Side-chain substitutions in a minibinder against dihydroneopterin aldolase

The target is dihydroneopterin aldolase from Alphaproteobacteria, modelled with this sequence: MTESPVKSIGLVEDGPDVVLIENLLVPAEIGVLDSEKGRSQAVRFDVEIETVAGYRRVVRESGTYVSYADTVTFIQDKAQRGGHVELVEEWAEAIAEFVLSNPLASRVTVKVTKPDIFEDAGGVGIRVTRKKA

The starting design is a minibinder of 94 residues: QSLVDAVPGMTREELIRLLRRLKRETKRAMESGEGGRKAEFLYLFAKRVLSLAERPDGELADIKRKARQLAEAIPEFLRRMREARRRHGHHHHQ

Here is the predicted structure of the unmutated complex.
Amino acid sequence: MTESPVKSIGLVEDGPDVVLIENLLVPAEIGVLDSEKGRSQAVRFDVEIETVAGYRRVVRESGTYVSYADTVTFIQDKAQRGGHVELVEEWAEAIAEFVLSNPLASRVTVKVTKPDIFEDAGGVGIRVTRKKA
Amino acid sequence: QSLVDAVPGMTREELIRLLRRLKRETKRAMESGEGGRKAEFLYLFAKRVLSLAERPDGELADIKRKARQLAEAIPEFLRRMREARRRHGHHHHQ
Repeated sequence: MTESPVKSIGLVEDGPDVVLIENLLVPAEIGVLDSEKGRSQAVRFDVEIETVAGYRRVVRESGTYVSYADTVTFIQDKAQRGGHVELVEEWAEAIAEFVLSNPLASRVTVKVTKPDIFEDAGGVGIRVTRKKA
Repeated sequence: QSLVDAVPGMTREELIRLLRRLKRETKRAMESGEGGRKAEFLYLFAKRVLSLAERPDGELADIKRKARQLAEAIPEFLRRMREARRRHGHHHHQ
């Protein structure tokens, strides 16, 4: 058995490292209301991607990682080319499927909100959590 | 209104000029602080549609559809903002 080269007594991993996308605002065609059809509105995305155990070691040793830029690009491309999406839930599932296709991502929380639908609300929408089976 | 109706007939170059103007106007509205979240959204949207129009592979029909929404929304928003400013006596436009 080979001894681990270093175990730091001062730092112990306690929960997964998380890759974040916060408050991403994207114009998108979304919703079931007649007033929403054929028009873009602001949609806010928040994504928290839990990574596998030992994530920093895997990144350091292999150079592979969970790219927040890839997820931002996926969202922006879908909003641009994906046509009208009726439900925020459909957005959340599409993002979760994309994120979890990365073998280094173990669990994802996706929040999709429409901040401008109700004047007195900061936003309405859905938050989902999904994991790899 | 005549701007909305003009968009379907515009060339890509005409769309770029329109979108640059709309981007500038919404940026000024956003920076004034009086347009709130609506000014920020309209600026973001104009900026994105302009970016699409400037790419050679941008789909013109899609760009025109989005530009029509902007051409409808931005002049009305700016008009309402200027009306609100006159009633309140703001001095930063003198």

The site on the target centres on strands that present nonpolar Leu25, Pro27 and Ala42 alongside Gln41. Around them lie loop residues, including Glu29, Arg39, Ser40, Pro115 and Asp116, and a helical stretch bearing Gln76, Gln80 and Arg81. Nothing here is measured in a laboratory: both the structures and the effects of substitutions are computed.

In the starting design, helix 3 lays Phe41, Leu44, Phe45 and Arg48 around the target's Pro27, with Arg37 and Leu52 at either end of this row. Helix 4 meets the target's loops through Arg65, Gln69 and Glu72. Each step alters the current lead, meaning the best design so far, and is compared with it. Substitutions carry forward only when a variant becomes the lead.

Step 1. L44Y with E72D greatly reduces predicted binding. In the current lead, Leu44 rests against the target's Leu25 and Pro27, and binder Glu72 forms a salt bridge with target Arg39. Tyrosine may be too bulky for the nonpolar patch, and aspartate too short for the bridge. The variant cannot be placed reliably on the target, so neither explanation can be checked.

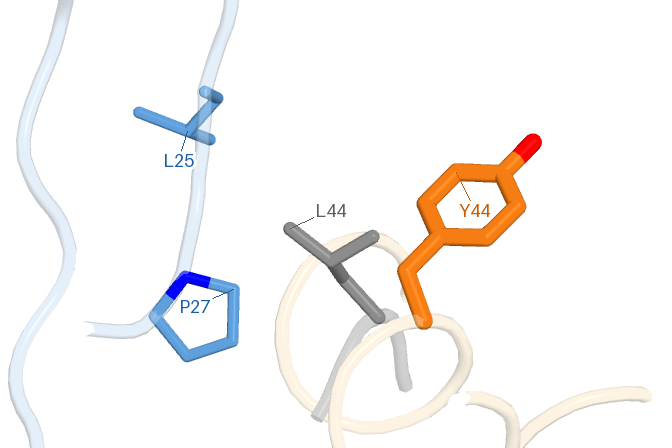
The L44Y substitution beside target Leu25 and Pro27, with the old side chain in gray, the new one in orange and target residues in blue. Throughout, dashed lines are the polar contacts of just the one model drawn; only those that persist from model to model count as bonds in the text.

Step 2. R37M with L44Y is disfavored by the calculation. Binder Arg37 hydrogen-bonds to the backbone of target Pro115 but lies near the like charge of target Arg44. Methionine would remove both the bond and the repulsion, though no dependable complex emerges to show this. Tyr44 is shared with step 1, which casts suspicion on it without isolating its effect.

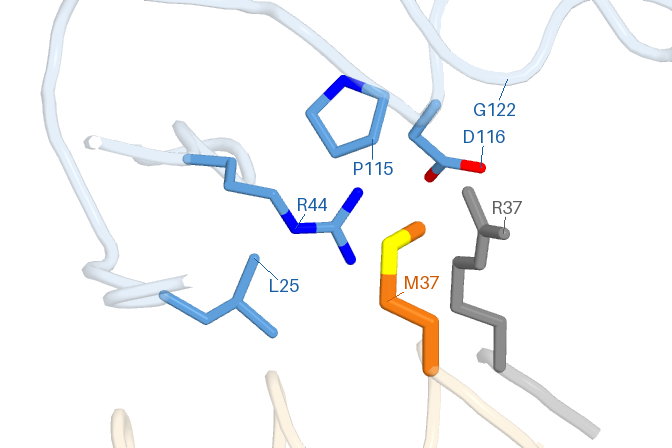
R37M among target Leu25, Arg44, Pro115 and Asp116.

Step 3. With D62Q and R65F, predicted binding is sharply reduced. Binder Asp62 only grazes target Gln80, whereas binder Arg65 forms a salt bridge with target Glu29. Phenylalanine cannot pair with a carboxylate, making that loss the likelier cause, although the variant's position is uncertain.

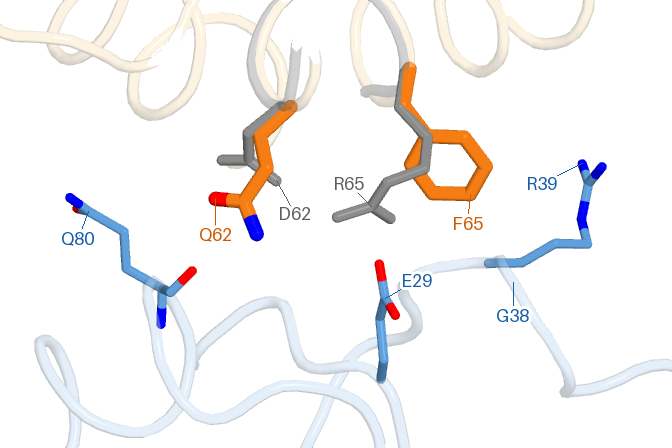
R65F and D62Q, overlaid on the earlier design's pose, with target Glu29, Gly38, Arg39 and Gln80.

Step 4. R37K and L52I leave predicted binding essentially unchanged, and neither is kept. Binder Lys37 makes no lasting contact, giving up both the hydrogen bond to target Pro115 and the close approach to target Arg44, changes that may offset each other. Binder Ile52 lies against target Gln80 as leucine does, and binder Arg48 gains contact with target Gln76.

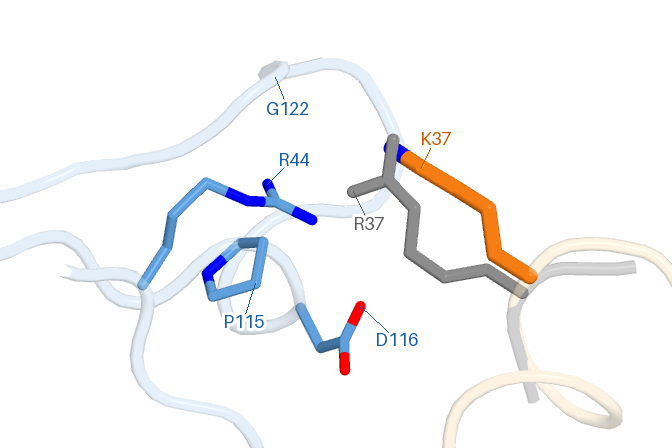
R37K near target Arg44, Pro115 and Asp116.

Step 5. The calculation strongly disfavors L52D with Q69L. In the current lead, Leu52 touches target Gln80, while binder Gln69 lies along target Arg39 and hydrogen-bonds to the backbone of target Ser40. The pair puts a charge at a packing position and removes a hydrogen-bonding amide. Either could explain why the model finds no convincing arrangement.

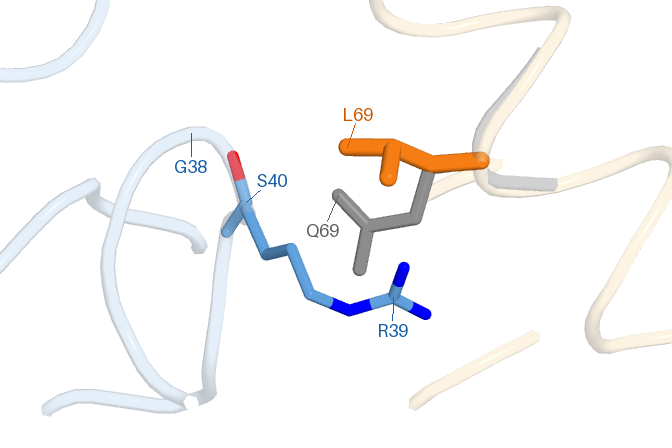
Q69L, superimposed on the earlier design's pose, beside target Gly38, Arg39 and Ser40.

Step 6. F41Y together with R65Q reduces predicted binding by a wide margin. Binder Phe41 sits against the target's Pro27, Gln41 and Ala42, where an added hydroxyl may lack room or a polar partner. Glutamine at binder position 65 also removes the charge that pairs with target Glu29. The variant has no reliable placement, and the two effects cannot be separated.

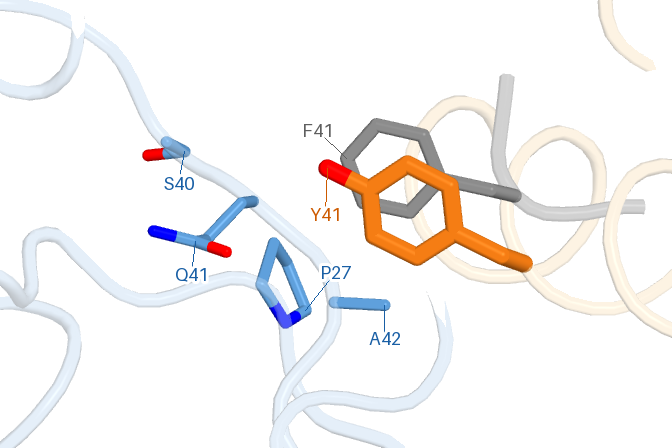
F41Y with target Pro27, Ser40, Gln41 and Ala42.

Step 7. Predicted binding is about the same with R37F and E72D, so the current lead stands. Binder Phe37 settles against the target's Ala42, Pro115 and Asp116, while the shorter Asp72 loses the bridge to target Arg39. The binder's Glu40 and Arg48 also gain contact with target Leu25 and Gln76, respectively. New packing may compensate for the lost bridge, or the bridge may matter little. In either case, E72D is tolerated here, which adds to the suspicion on L44Y in step 1.

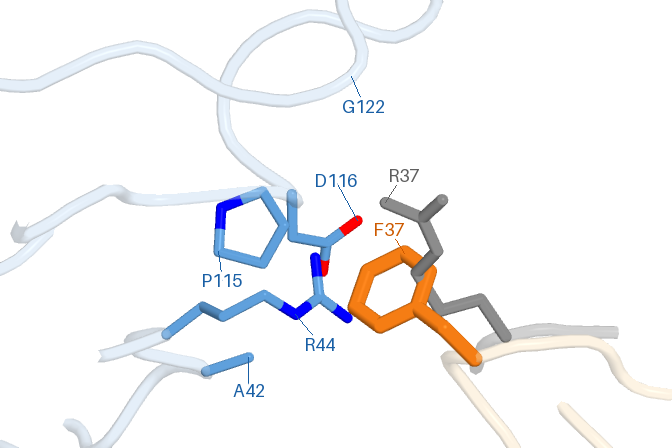
R37F among target Ala42, Arg44, Pro115 and Asp116.

Step 8. F41T with Q69Y is heavily disfavored. Threonine is probably too small to cover the target's Pro27, Gln41 and Ala42 as the phenyl ring does, and tyrosine is unlikely to reproduce glutamine's hydrogen bond to the backbone of target Ser40. These inferences rest on the old contacts, since the new complex is poorly defined.

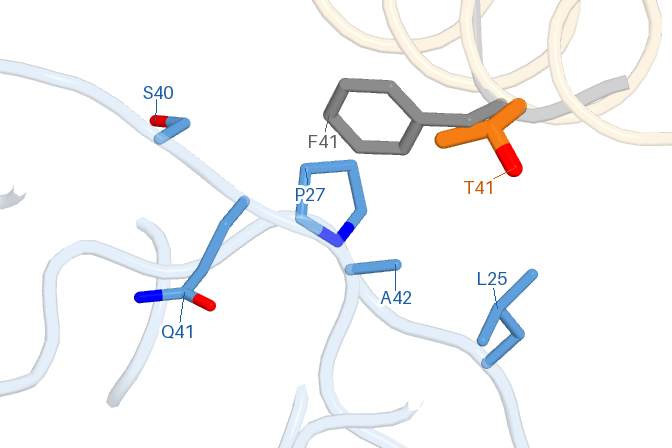
F41T, laid onto the earlier design's pose, with target Leu25, Pro27, Gln41 and Ala42.

Step 9. R55D with A73D greatly improves predicted binding, and the variant becomes the current lead. Neither original residue has a steady contact with the target. Binder Asp73 now forms a salt bridge with target Arg39, already the partner of binder Glu72, and binder Arg48 gains contact with target Gln76. Asp55, in a binder loop, makes no steady contact at this stage, although the charge reversal may suit nearby target Arg81. The new bridge is the most visible explanation, but neither substitution is tested alone.

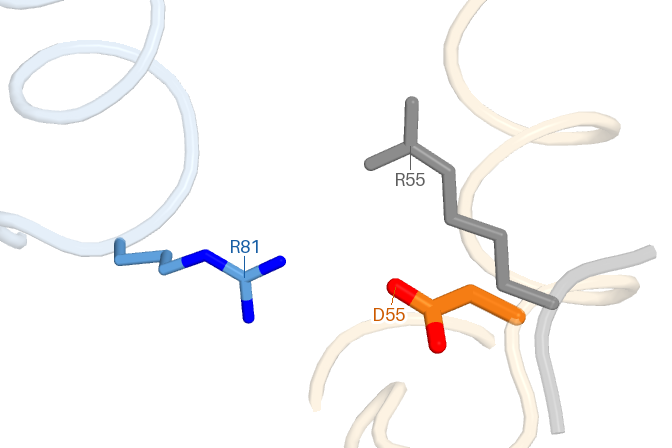
R55D and target Arg81.

Step 10. F41L and L44F together leave predicted binding much reduced. The pair swaps the binder's aromatic and aliphatic side chains over the target's Leu25, Pro27, Gln41 and Ala42, and no trustworthy complex results. Because the composition is the same, this patch appears to select for shape as well as nonpolar character.

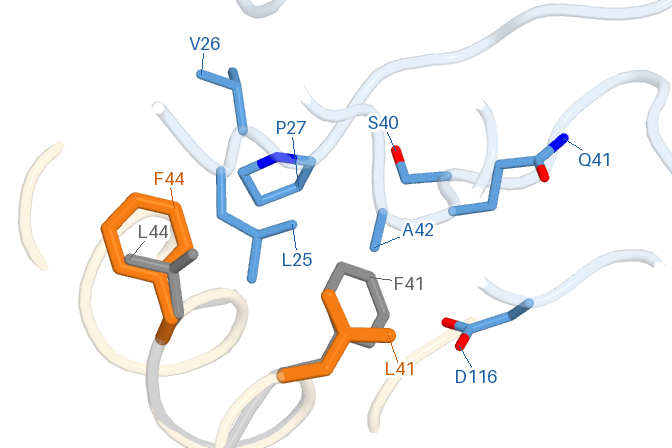
F41L and L44F, overlaid on the earlier design's pose, facing target Leu25, Pro27, Gln41 and Ala42.

Step 11. F41R with L44F is strongly disfavored by the calculation. The binder shifts, and Arg41 leaves phenylalanine's former partners for the target's Leu25, Pro115 and Asp116, forming a salt bridge with the last. Binder Phe44 touches target Leu25 but not Pro27. Binder Phe45 gains target Gln41, and the binder's Glu59 and Asp62 reach target Gln80. These additions apparently cannot replace the original fit over the strands.

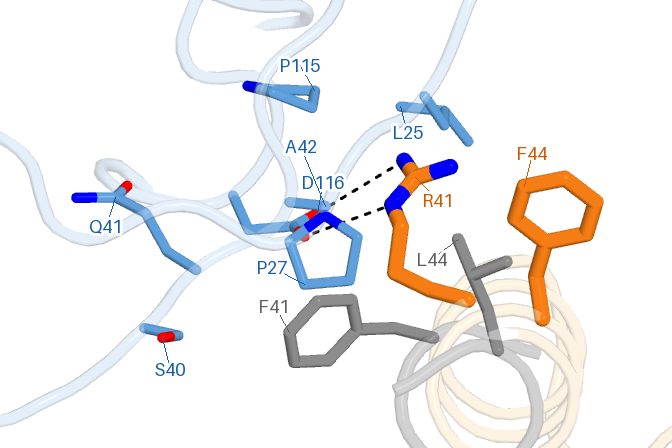
F41R and L44F with target Leu25, Pro27, Pro115 and Asp116.

Step 12. With F45H and L52F, predicted binding is improved, and both join Asp55 and Asp73 in the current lead. Binder His45 stays on target Pro27 but loses target Ser40, while the larger Phe52 extends across target Gln80 and Arg81. Elsewhere, binder Arg48 gains a backbone hydrogen bond with target Gln80, and binder Lys66 a salt bridge with target Glu29. Broader contact with the target's helix may account for the gain, though each substitution's share is unknown.

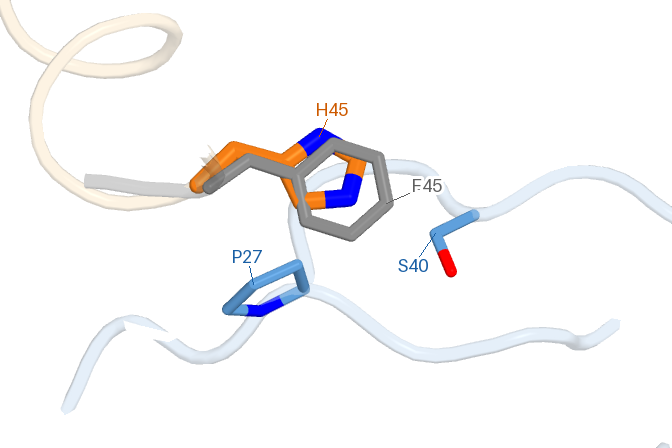
F45H beside target Pro27 and Ser40.

Step 13. R48Q with F52L reduces predicted binding. Binder Gln48 loses target Gln76, but contacts target Pro27 and Gln80 and adds a hydrogen bond to the Pro27 backbone. Binder Leu52 still reaches target Gln80 and Arg81, and the binder's Arg37 and His45 gain target Pro115 and Ser40, respectively. Binder Lys66 exchanges its salt bridge with target Glu29 for a hydrogen bond to the backbone of target Gln80. That exchange may be costly, but the contacts do not clearly explain the result.

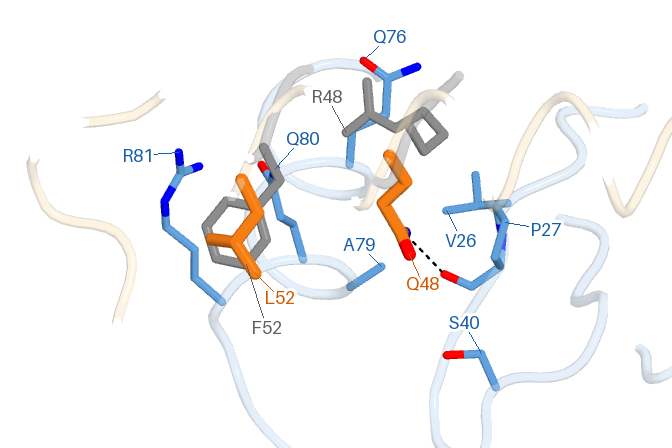
R48Q and F52L among target Pro27, Gln76, Gln80 and Arg81.

Step 14. A large reduction in predicted binding follows R65S with D73Y. In the current lead, Arg65 pairs with target Glu29 and Asp73 with target Arg39. Both replacements are neutral, and the loss of charge pairing plausibly explains why the binder is no longer placed with confidence.

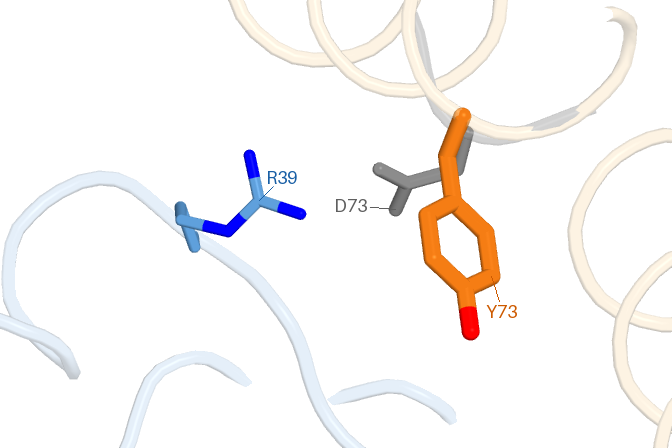
D73Y, superimposed on the earlier design's pose, with target Arg39.

Step 15. The calculation heavily disfavors R65T with E72W. Threonine cannot maintain the salt bridge to target Glu29, and tryptophan puts a bulky neutral ring in place of a carboxylate paired with target Arg39. The binding geometry is unresolved, but the result again suggests that these loop charges need opposite charges on helix 4.

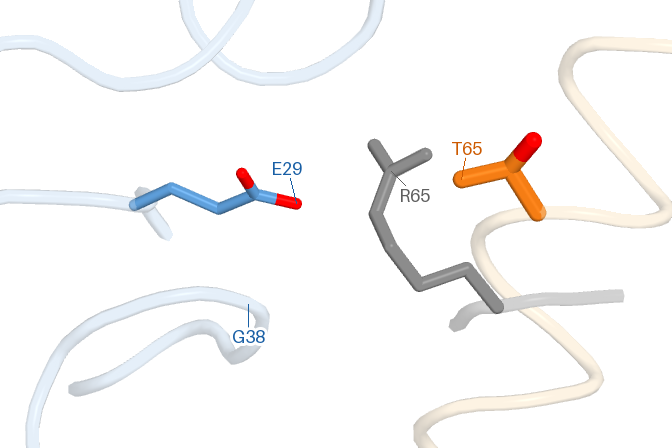
R65T near target Glu29 and Gly38.

Step 16. R65K with D73Y greatly reduces predicted binding. Lysine preserves the positive charge that faces target Glu29, yet the complex is uncertain, as it is with serine in step 14. The shared loss of binder Asp73 and its bridge to target Arg39 may be sufficient, or lysine may lack arginine's reach and hydrogen-bonding geometry.

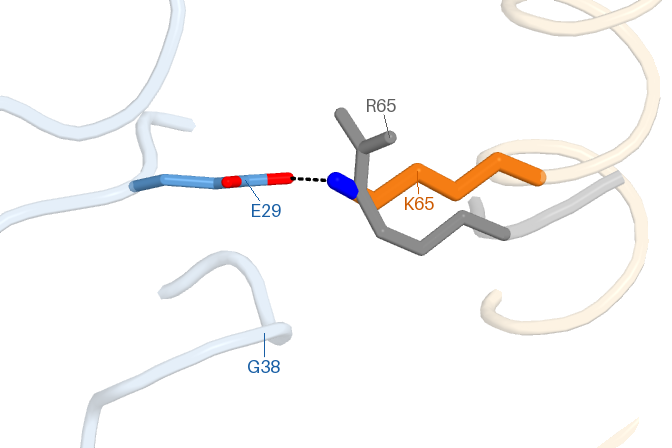
R65K beside target Glu29 and Gly38.

Step 17. R48T with D73E is disfavored. Binder Thr48 retains target Pro27 but loses arginine's contact with target Gln76 and the backbone hydrogen bond with target Gln80. Binder Glu73 preserves the bridge to target Arg39, while the binder's Arg65 and Gln69 add packing against target Gly38 and Ser40, respectively. Lost contact with the target's helix seems the likelier cause, although the longer acid may also contribute.

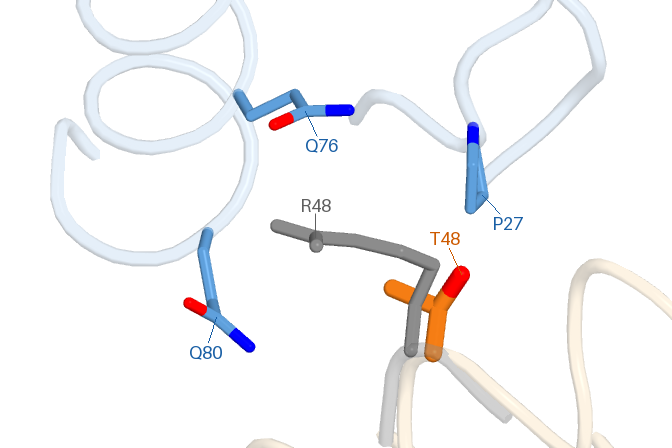
R48T with target Pro27, Gln76 and Gln80.

Step 18. With H45G and K66N, predicted binding is sharply reduced. Glycine removes the ring that lies on target Pro27 and may loosen binder helix 3. Asparagine lacks the charge and length with which lysine engages target Glu29 and Gln80. The model offers no firm placement, and either change could be responsible.

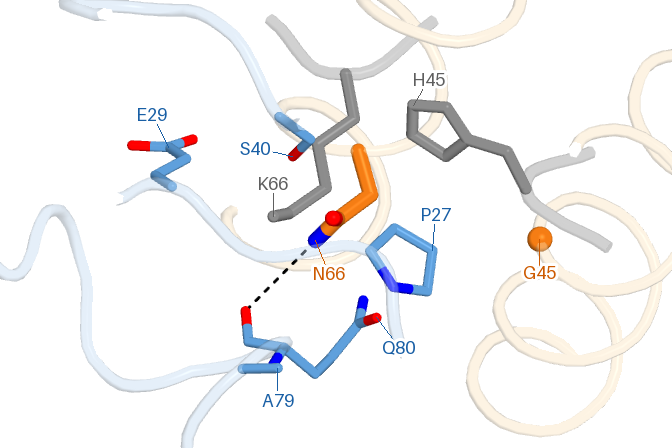
K66N and H45G among target Pro27, Glu29, Ser40 and Gln80.

The best design in the series is that of step 12, which carries F45H, L52F, R55D and A73D and has greatly improved predicted binding relative to the start: QSLVDAVPGMTREELIRLLRRLKRETKRAMESGEGGRKAEFLYLHAKRVLSFAEDPDGELADIKRKARQLAEDIPEFLRRMREARRRHGHHHHQ

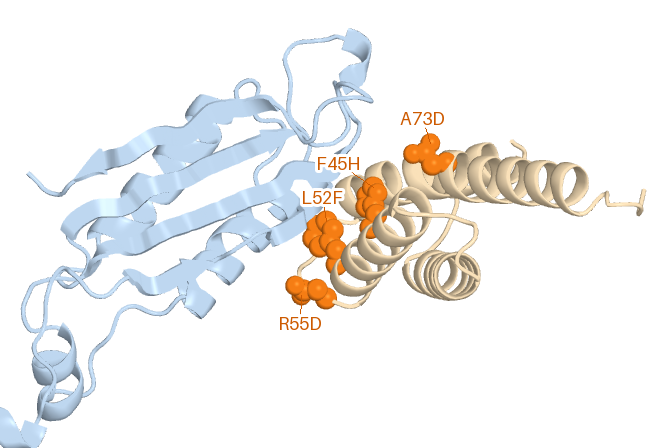
The whole final complex, with the target in pale blue, the binder in pale orange and side chains that differ from the start as orange spheres.

This confidently modelled interface suggests what the target wants from a binder, bearing in mind that every substitution is assessed as part of a pair. Over the strands, the predictions favor closely fitted side chains on helix 3: phenylalanine at 41 against target Leu25, Pro27, Gln41 and Ala42, leucine at 44 against target Leu25, and a ring such as histidine at 45 against target Pro27. Toward the target's helix, they favor a long arginine at 48 that reaches target Gln76 and Gln80, and a nonpolar residue at 52, with phenylalanine in the best design. Binder Asp55 forms a salt bridge with target Arg81 in the final model.

Along helix 4, the predictions favor complementary charge, with Arg65 and Lys66 facing target Glu29, and Glu72 and Asp73 facing target Arg39. Between them, binder Gln69 supplies a hydrogen bond to the backbone of target Ser40. Binder position 37 appears more permissive, since variants with lysine or phenylalanine there leave predicted binding about unchanged.

The calculation disfavors variants that replace binder Phe41, put an aromatic ring at 44, strip the side chain from 45, shorten 48, place an acid at 52 or remove the amide at 69. It also disfavors those that neutralize the charged contacts of helix 4. Additional contacts alone do not ensure better predicted binding, particularly when they come at the expense of the fit around target Pro27.